Engineer: This patch of the phosphatase surface poses a mixed chemical problem. Arginines and glutamates lie close together, with glutamines, a tyrosine and small greasy patches between them. A binder has to answer the charges, satisfy the polar groups and still bury some nonpolar surface. The target is a TIGR01244 family phosphatase from Oceanospirillales, possibly one domain of it.
Target sequence: MKYQALSPRYAVAPQIEPQDVTTIKSDGFSIVICNRPDGEVDGQPSADSIRAACEEAGLTFEFCPMTGPNADPADVARLRELLQGESKIFAYCRTGNRSSVFYQLAQE
Starting antibody Fv, heavy chain (HC) and light chain (LC): VH: QVQLVQSGSELKKPGASVKVSCKASGYTFTSGQMHWVRQAPGQGLEWMGWINTRTGEPTYADDFKGRFVFSLDTSVSTAYLQISSLKAEDTAVYYCARISNRTLTFAYWGQGTLVTVSS VL: DIVMTQSPLSLPVTPGEPASISCKSSQSDSGDFSGVSLLAWYLQKPGQSPQLLIYWASNRASGVPDRFSGSGSGTDFTLKISRVEAEDVGVYYCKQGVLQTAFGQGTKLEIK

Analyst: Number each chain sequentially from its first residue, not by an antibody scheme. Both the structures and the verdicts are computed, not measured: each call on binding comes from a predicted score of the interface. Whether any of these antibodies really binds is unknown.

In the starting model, HC Trp50, Asn52, Ile99 and Asn101 meet the target helix around Tyr103 to Glu108. LC Asp32 and Phe33 sit over target loop residues Pro69 and Thr95 and helix residues Asn97 and Arg98.

Engineer: I'm planning to introduce HC Ser31 to Arg in CDR-H1 with HC Thr55 to Asp in CDR-H2. What happens to binding?

Analyst: Binding is predicted to increase, so this double mutant becomes the baseline. Ser31 only grazes target Gln107 and Glu108, whereas Arg31 packs against Glu108. Opposite charge probably helps there, although target Arg80 is also near and carries the same charge as the new arginine. Residue 55 has no steady contact before or after, and HC Thr59 loses its contact with target Ser7. The two mutations arrive together, so neither can claim the gain.

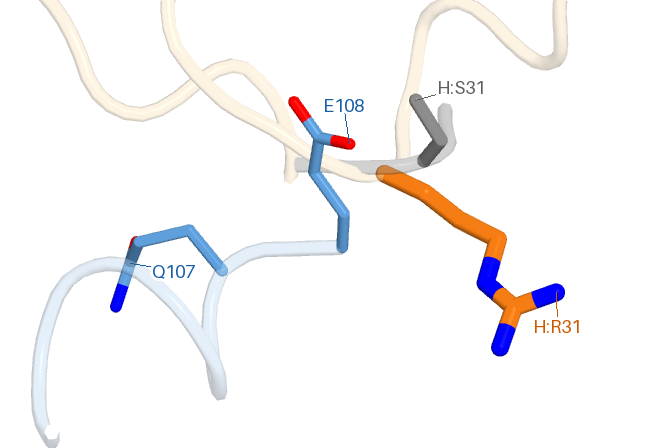
HC Ser31 to Arg, with the old side chain in gray, the new one in orange and target residues Gln107 and Glu108 in blue. In every panel, a dashed line is a polar contact in that particular model; the text goes by what most predictions agree on, which may be fewer bonds.

Engineer: Would LC Asp32 to Trp, in CDR-L1, be considered an affinity-maturing change?

Analyst: No, it is predicted to erode affinity severely, and the baseline stands. Asp32 forms a salt bridge with target Arg94, hydrogen-bonds to Thr95 and Asn97, and uses its backbone to hydrogen-bond to Arg98. The model can't place Trp32 reliably, so its new contacts are unknown. A likely reason for the loss is that tryptophan has no negative charge to offer Arg94.

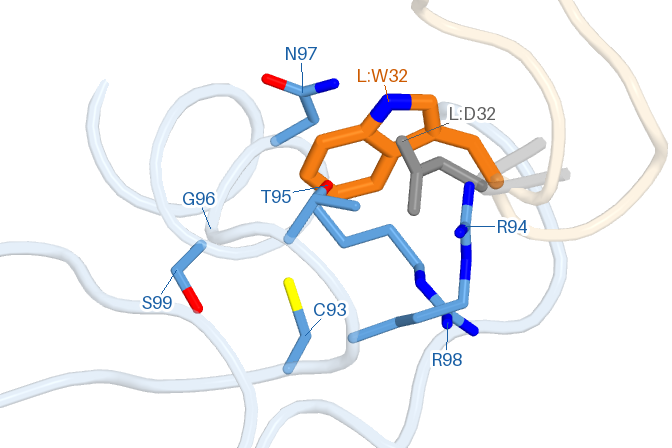
LC Asp32 to Trp, laid onto the earlier design's pose, with target residues Arg94, Thr95, Asn97 and Arg98 among those drawn.

Engineer: Hypothetically, would HC Asn101 to Ile, in CDR-H3, make this binder worse at binding the target or better?

Analyst: Worse, and by a large margin in the prediction; the baseline is unchanged. The Asn101 side chain hydrogen-bonds to the side chain of target Gln104 and to the backbone of Gln104 and Leu105, while packing on Leu105 and Glu108. Ile101 keeps only the packing on Glu108, and LC Val98 loses its contact with target Val101. Isoleucine's side chain can't hydrogen-bond, which probably leaves polar groups unsatisfied.

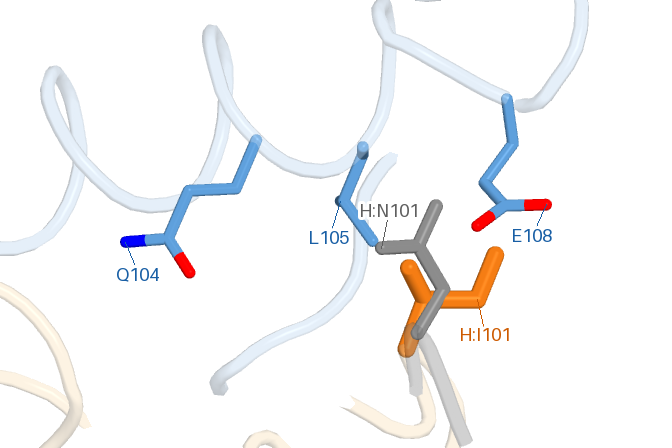
HC Asn101 to Ile, with target residues Gln104, Leu105 and Glu108.

Engineer: I'm planning to introduce three mutations: HC Gly32 to Asn in CDR-H1, HC Arg98 to Lys in CDR-H3 and LC Phe33 to Ile in CDR-L1. What happens to binding?

Analyst: Binding is predicted to fall sharply, so none of the three is kept. In the baseline, Gly32 shares a backbone-to-backbone hydrogen bond with target Gln107, and Arg98 forms a salt bridge with Glu108. LC Phe33 packs across target Gly68, Pro69, Asn97, Arg98 and Val101. None of the replacements is placed reliably, so the damage can't be divided among them. Losing the aromatic ring at LC 33 is one plausible contributor.

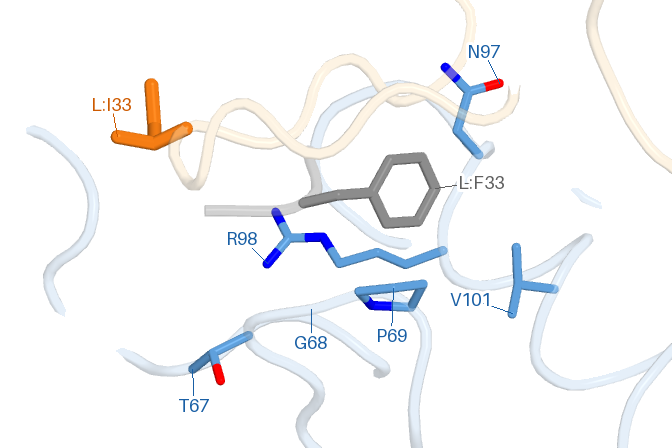
LC Phe33 to Ile, laid onto the earlier design's pose, with target residues Pro69, Asn97, Arg98 and Val101 among those drawn.

Engineer: Would HC Ile99 to Tyr, HC Asn101 to Gln and LC Asp32 to Thr together be considered an affinity-maturing change?

Analyst: No, the set is predicted to erode affinity heavily, and the baseline stays. It replaces Ile99, which packs on target Gln104, along with the hydrogen-bonding Asn101 and the salt-bridging LC Asp32. None of the new side chains has a reliable modelled position. Threonine can hydrogen-bond but has no charge for target Arg94, which may be part of the cost. Glutamine keeps asparagine's amide on a longer side chain, but this mutant can't show how that change fares alone.

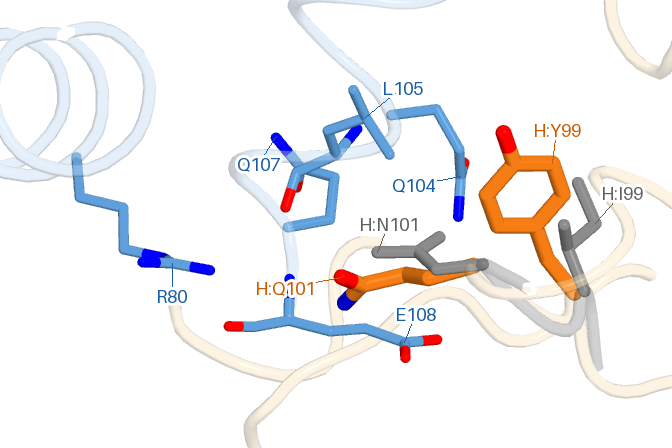
HC Ile99 to Tyr and HC Asn101 to Gln, laid onto the earlier design's pose, with target residues Gln104, Leu105 and Glu108 among those drawn.

Engineer: Hypothetically, would HC Gln33 to Ile, in CDR-H1, make the binder worse or better?

Analyst: Better, according to the prediction, and Ile33 joins the baseline. Gln33 hydrogen-bonds to target Gln104. Ile33 gives that up and packs on Tyr103 and Gln107 instead. Nearby, HC Trp50 gains packing on target Leu6, and HC Asn52 gains a hydrogen bond to Tyr103. The likely benefit is a nonpolar side chain against the tyrosine ring. As the only mutation here, it can be credited with the gain.

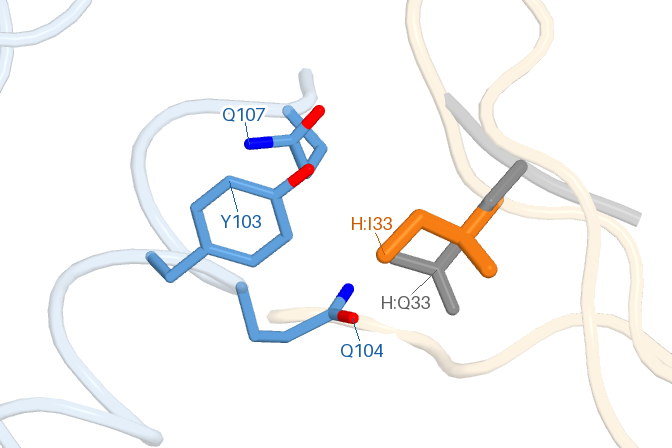
HC Gln33 to Ile, with target residues Tyr103, Gln104 and Gln107.

Engineer: I'm planning to introduce LC Gln100 to Phe in CDR-L3. What happens to binding?

Analyst: Binding is predicted to stay put, so Gln100 remains in the baseline. It hydrogen-bonds to target Gln4, while Phe100 packs on Gln4 and Leu6. The mutation seems to trade a polar contact for a nonpolar one of similar value.

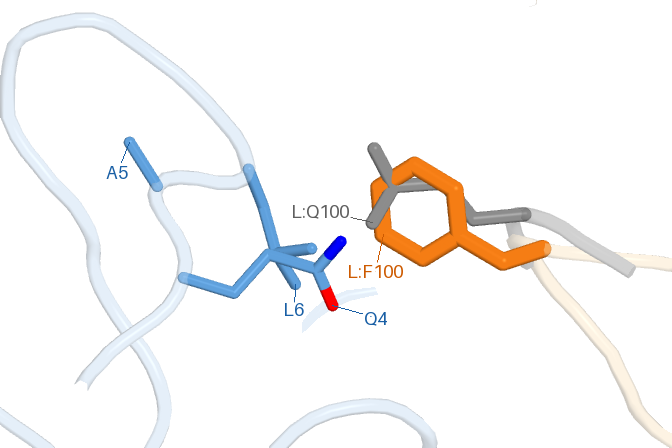
LC Gln100 to Phe, with target residues Gln4, Ala5 and Leu6.

Engineer: Would that same LC Gln100 to Phe, now joined by HC Asn52 to Glu and HC Glu57 to Asp in CDR-H2, be considered an affinity-maturing change?

Analyst: Yes, the trio is predicted to mature affinity, and all three mutations enter the baseline. Glu52 packs on target Ser7, giving up Asn52's hydrogen bonds to Tyr103 and Gln107. Asp57 still packs on Pro8, as Glu57 did, and LC Phe100 again packs on Gln4 and Leu6. Elsewhere, HC Thr28 gains packing on Glu108 and HC Arg54 on Arg9, while HC Asn101 loses its packing on Glu108. HC Arg31 now hydrogen-bonds to Glu108 backbone to backbone instead of through its side chain, and Gly32 loses its backbone bond to Gln107.

Phe100 alone is predicted to be neutral on this same baseline, so the improvement needs at least one of the heavy-chain mutations. The contacts, a mix of gains and losses, don't settle which.

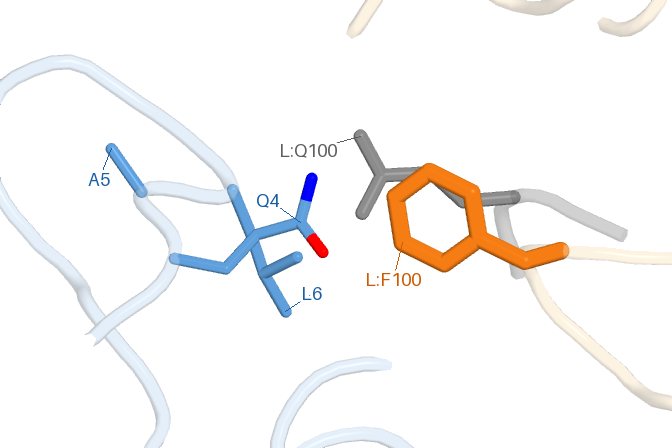
LC Gln100 to Phe in the triple mutant, with target residues Gln4, Ala5 and Leu6.

Engineer: Hypothetically, would LC Ser34 to Asp, in CDR-L1, make the binder worse or better?

Analyst: Neither better nor worse in the prediction, so Ser34 stays in the baseline. Both residues keep a backbone-to-backbone hydrogen bond with target Thr67. Ser34 adds a side-chain hydrogen bond to Thr67's backbone, while Asp34 packs on Thr67 instead. That preserved backbone bond may be why so little changes, even though a few contacts elsewhere drop out, including HC Thr28 on Glu108 and LC Val98 on Gln104.

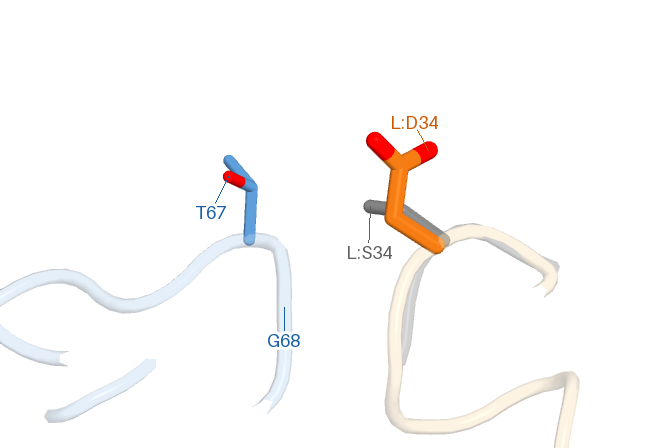
LC Ser34 to Asp, with target residues Thr67 and Gly68.

Engineer: I'm planning to introduce HC Gly32 to Ser in CDR-H1 with LC Asn59 to Lys in CDR-L2. What happens to binding?

Analyst: Binding is predicted to drop a long way, and the baseline is retained. The whole modelled pose changes. Gly32 lies at the edge of target Gln107 and Glu108, whereas Ser32 ends up just brushing Pro8. Residue 59 has no steady target contact in either model. These contacts don't explain why the pose moves, or which mutation is responsible.

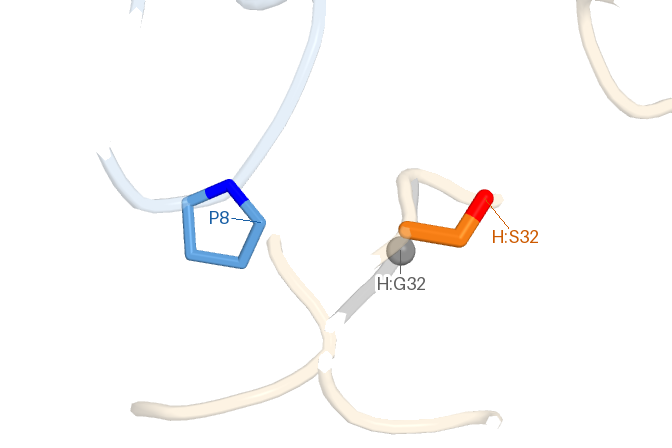
HC Gly32 to Ser, with the old binder laid onto the new pose and target residue Pro8 drawn.

Engineer: Would HC Gly32 to Asp with LC Val36 to Leu, in CDR-L1, be considered an affinity-maturing change?

Analyst: No, the pair is predicted to erode affinity greatly, so neither mutation is carried forward. Again the modelled pose differs. Asp32 has only slight contact with target Pro8, and Leu36 only skims Pro69 and Val101, where Val36 packs properly on Pro69. A negative charge introduced near target Glu108 could be unfavorable, but the pair doesn't separate that from the change at LC 36.

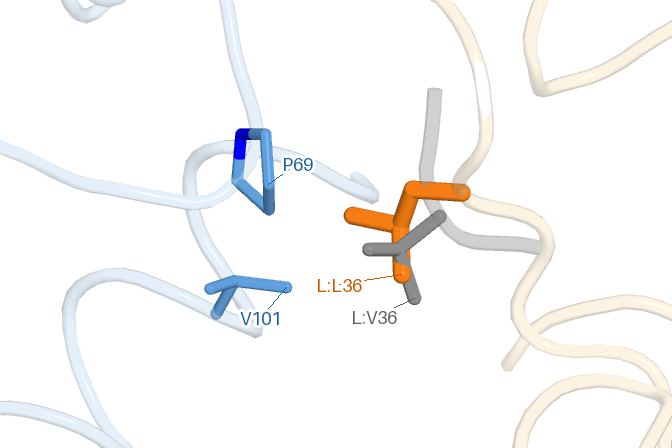
LC Val36 to Leu, with the old binder laid onto the new pose and target residues Pro69 and Val101 drawn.

Engineer: Hypothetically, would HC Arg31 to Glu make the binder worse or better?

Analyst: Much worse, the prediction says, and Arg31 stays in the baseline. It packs on target Arg80 and Glu108 and shares a backbone-to-backbone hydrogen bond with Glu108. Glu31 has no reliable modelled position. It might have suited Arg80, but repulsion from Glu108 is the likelier influence, given the result.

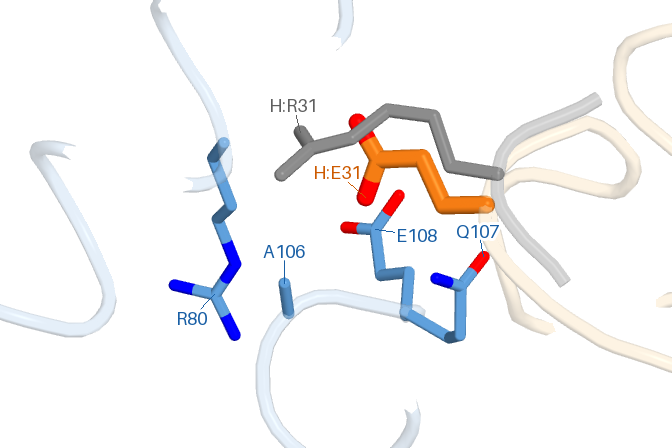
HC Arg31 to Glu, laid onto the earlier design's pose, with target residues Arg80, Gln107 and Glu108 among those drawn.

Engineer: I'm planning to introduce HC Gly32 to Ser, HC Ile99 to Leu and LC Ser34 to Asp together. What happens to binding?

Analyst: Binding is predicted to increase, and all three mutations enter the baseline. Ser32 stays at the edge of target Gln107 and Glu108, as Gly32 did. Leu99 packs on Gln104 just as Ile99 did, and LC Asp34 keeps the backbone bond to Thr67 while packing on it. HC Arg31 no longer sits close to Arg80, so reduced like-charge repulsion may help.

Otherwise the contacts hardly change and don't fully account for the gain. Asp34 alone is predicted to be neutral on the previous baseline, so credit stays with the combination. Ser32 is evidently tolerable in this setting, despite its part in the earlier failed pair.

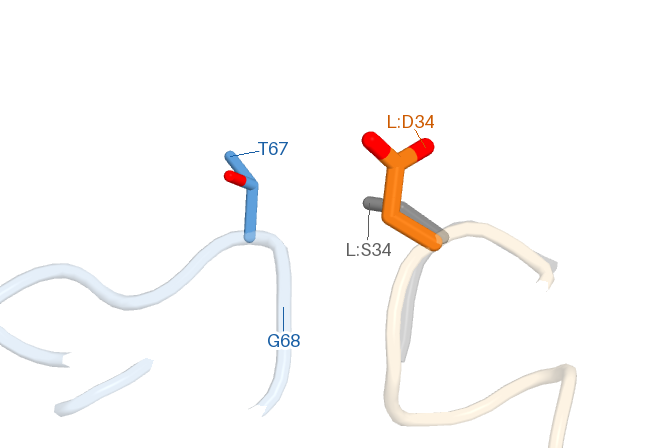
LC Ser34 to Asp in the triple mutant, with target residues Thr67 and Gly68.

Engineer: Would HC Arg31 to Ser, HC Glu52 to Asn and HC Asp57 to Glu, which restore the starting residues at those positions, be considered an affinity-maturing change?

Analyst: No, the set is predicted to erode affinity strongly, and the baseline holds. Ser31 keeps the backbone bond to target Glu108 but loses Arg31's packing on it. Asn52 regains a hydrogen bond to Tyr103 and gives up Glu52's packing on Ser7, while Glu57 still packs on Pro8. HC Thr28 also loses Glu108, and HC Arg54 loses Arg9. Removing the positive charge beside Glu108 probably contributes, though the three mutations aren't separated.

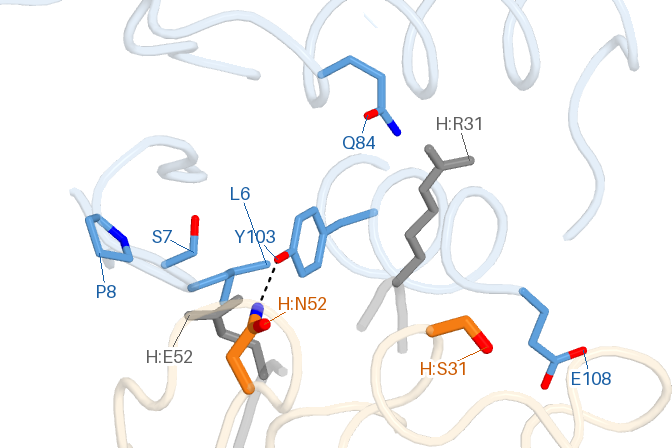
HC Arg31 to Ser and HC Glu52 to Asn, with target residues Ser7, Tyr103 and Glu108 among those drawn.

Engineer: Hypothetically, would HC Arg31 to Lys, HC Leu99 to Phe and LC Phe33 to Ala make the binder worse or better?

Analyst: Far worse, by prediction, so all three are dropped. The modelled pose shifts. Lys31 merely skirts target Ser7 and Pro8, and Phe99 packs on Leu6 instead of Gln104. LC Ala33 has no steady contact, where Phe33 covers Gly68, Pro69, Asn97, Arg98 and Val101. Alanine is probably too small to replace that ring, but the other two mutations may also matter.

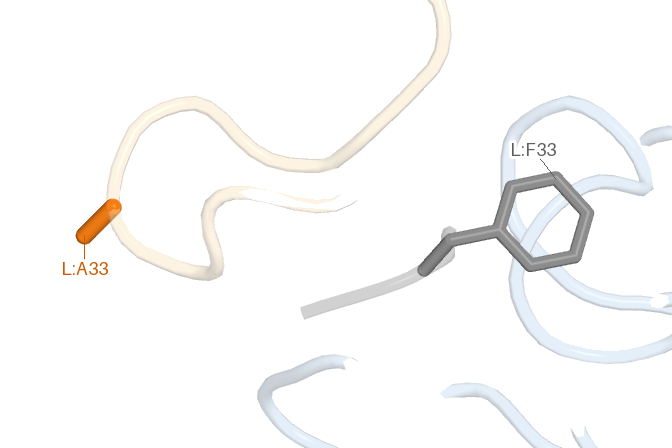
LC Phe33 to Ala, with the old binder laid onto the new pose and no target residue close enough to be drawn.

Engineer: Which design comes out on top overall?

Analyst: The current baseline, set by the HC Ser32, HC Leu99 and LC Asp34 mutant. It is predicted to bind far better than the starting antibody.
Final Fv, heavy and light chains: VH: QVQLVQSGSELKKPGASVKVSCKASGYTFTRSIMHWVRQAPGQGLEWMGWIETRDGDPTYADDFKGRFVFSLDTSVSTAYLQISSLKAEDTAVYYCARLSNRTLTFAYWGQGTLVTVSS VL: DIVMTQSPLSLPVTPGEPASISCKSSQSDSGDFDGVSLLAWYLQKPGQSPQLLIYWASNRASGVPDRFSGSGSGTDFTLKISRVEAEDVGVYYCKQGVLFTAFGQGTKLEIK

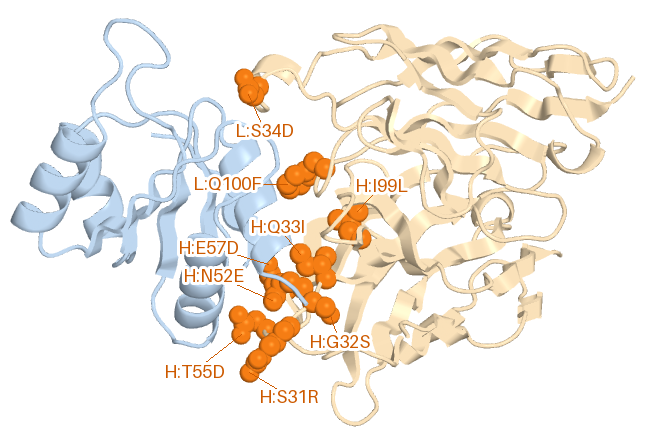
The whole final complex, target in pale blue and binder in pale orange, with side chains that differ from the start shown as orange spheres.

Engineer: So what does this target want from a binder?

Analyst: On the light chain, the predictions favor an acidic residue at 32, where Asp meets target Arg94, Thr95 and Asn97; Trp alone fails there, and Thr fails in company. They also favor a large aromatic at 33 over target Pro69 and Val101, since Ile and Ala both appear in failed sets. Position 100 accepts Gln or Phe, and 34 accepts Ser or Asp, about equally when changed alone.

On the heavy chain, Asn101 should keep its hydrogen bonds to the Gln104 to Gln107 stretch; Ile is clearly poor, and Gln is doubtful. Position 33 favors nonpolar Ile against Tyr103. Position 31 favors Arg near Glu108: Glu is strongly disfavored, while Ser and Lys fail only alongside other mutations. A compact aliphatic at 99, Ile or Leu, suits Gln104, with Tyr and Phe suspect but unproven.

Glu52 and Asp57 look favorable as part of a set, not individually. In the final model, Asp55 pairs with target Arg9 and Arg54 with Glu86, so matched charges at that edge look worth keeping. Position 32 is best kept small, as Gly or Ser, and even Ser depends on its partners. Above all, avoid removing the charge at LC 32 or the hydrogen-bonding side chain at HC 101, and avoid placing a negative charge at HC 31.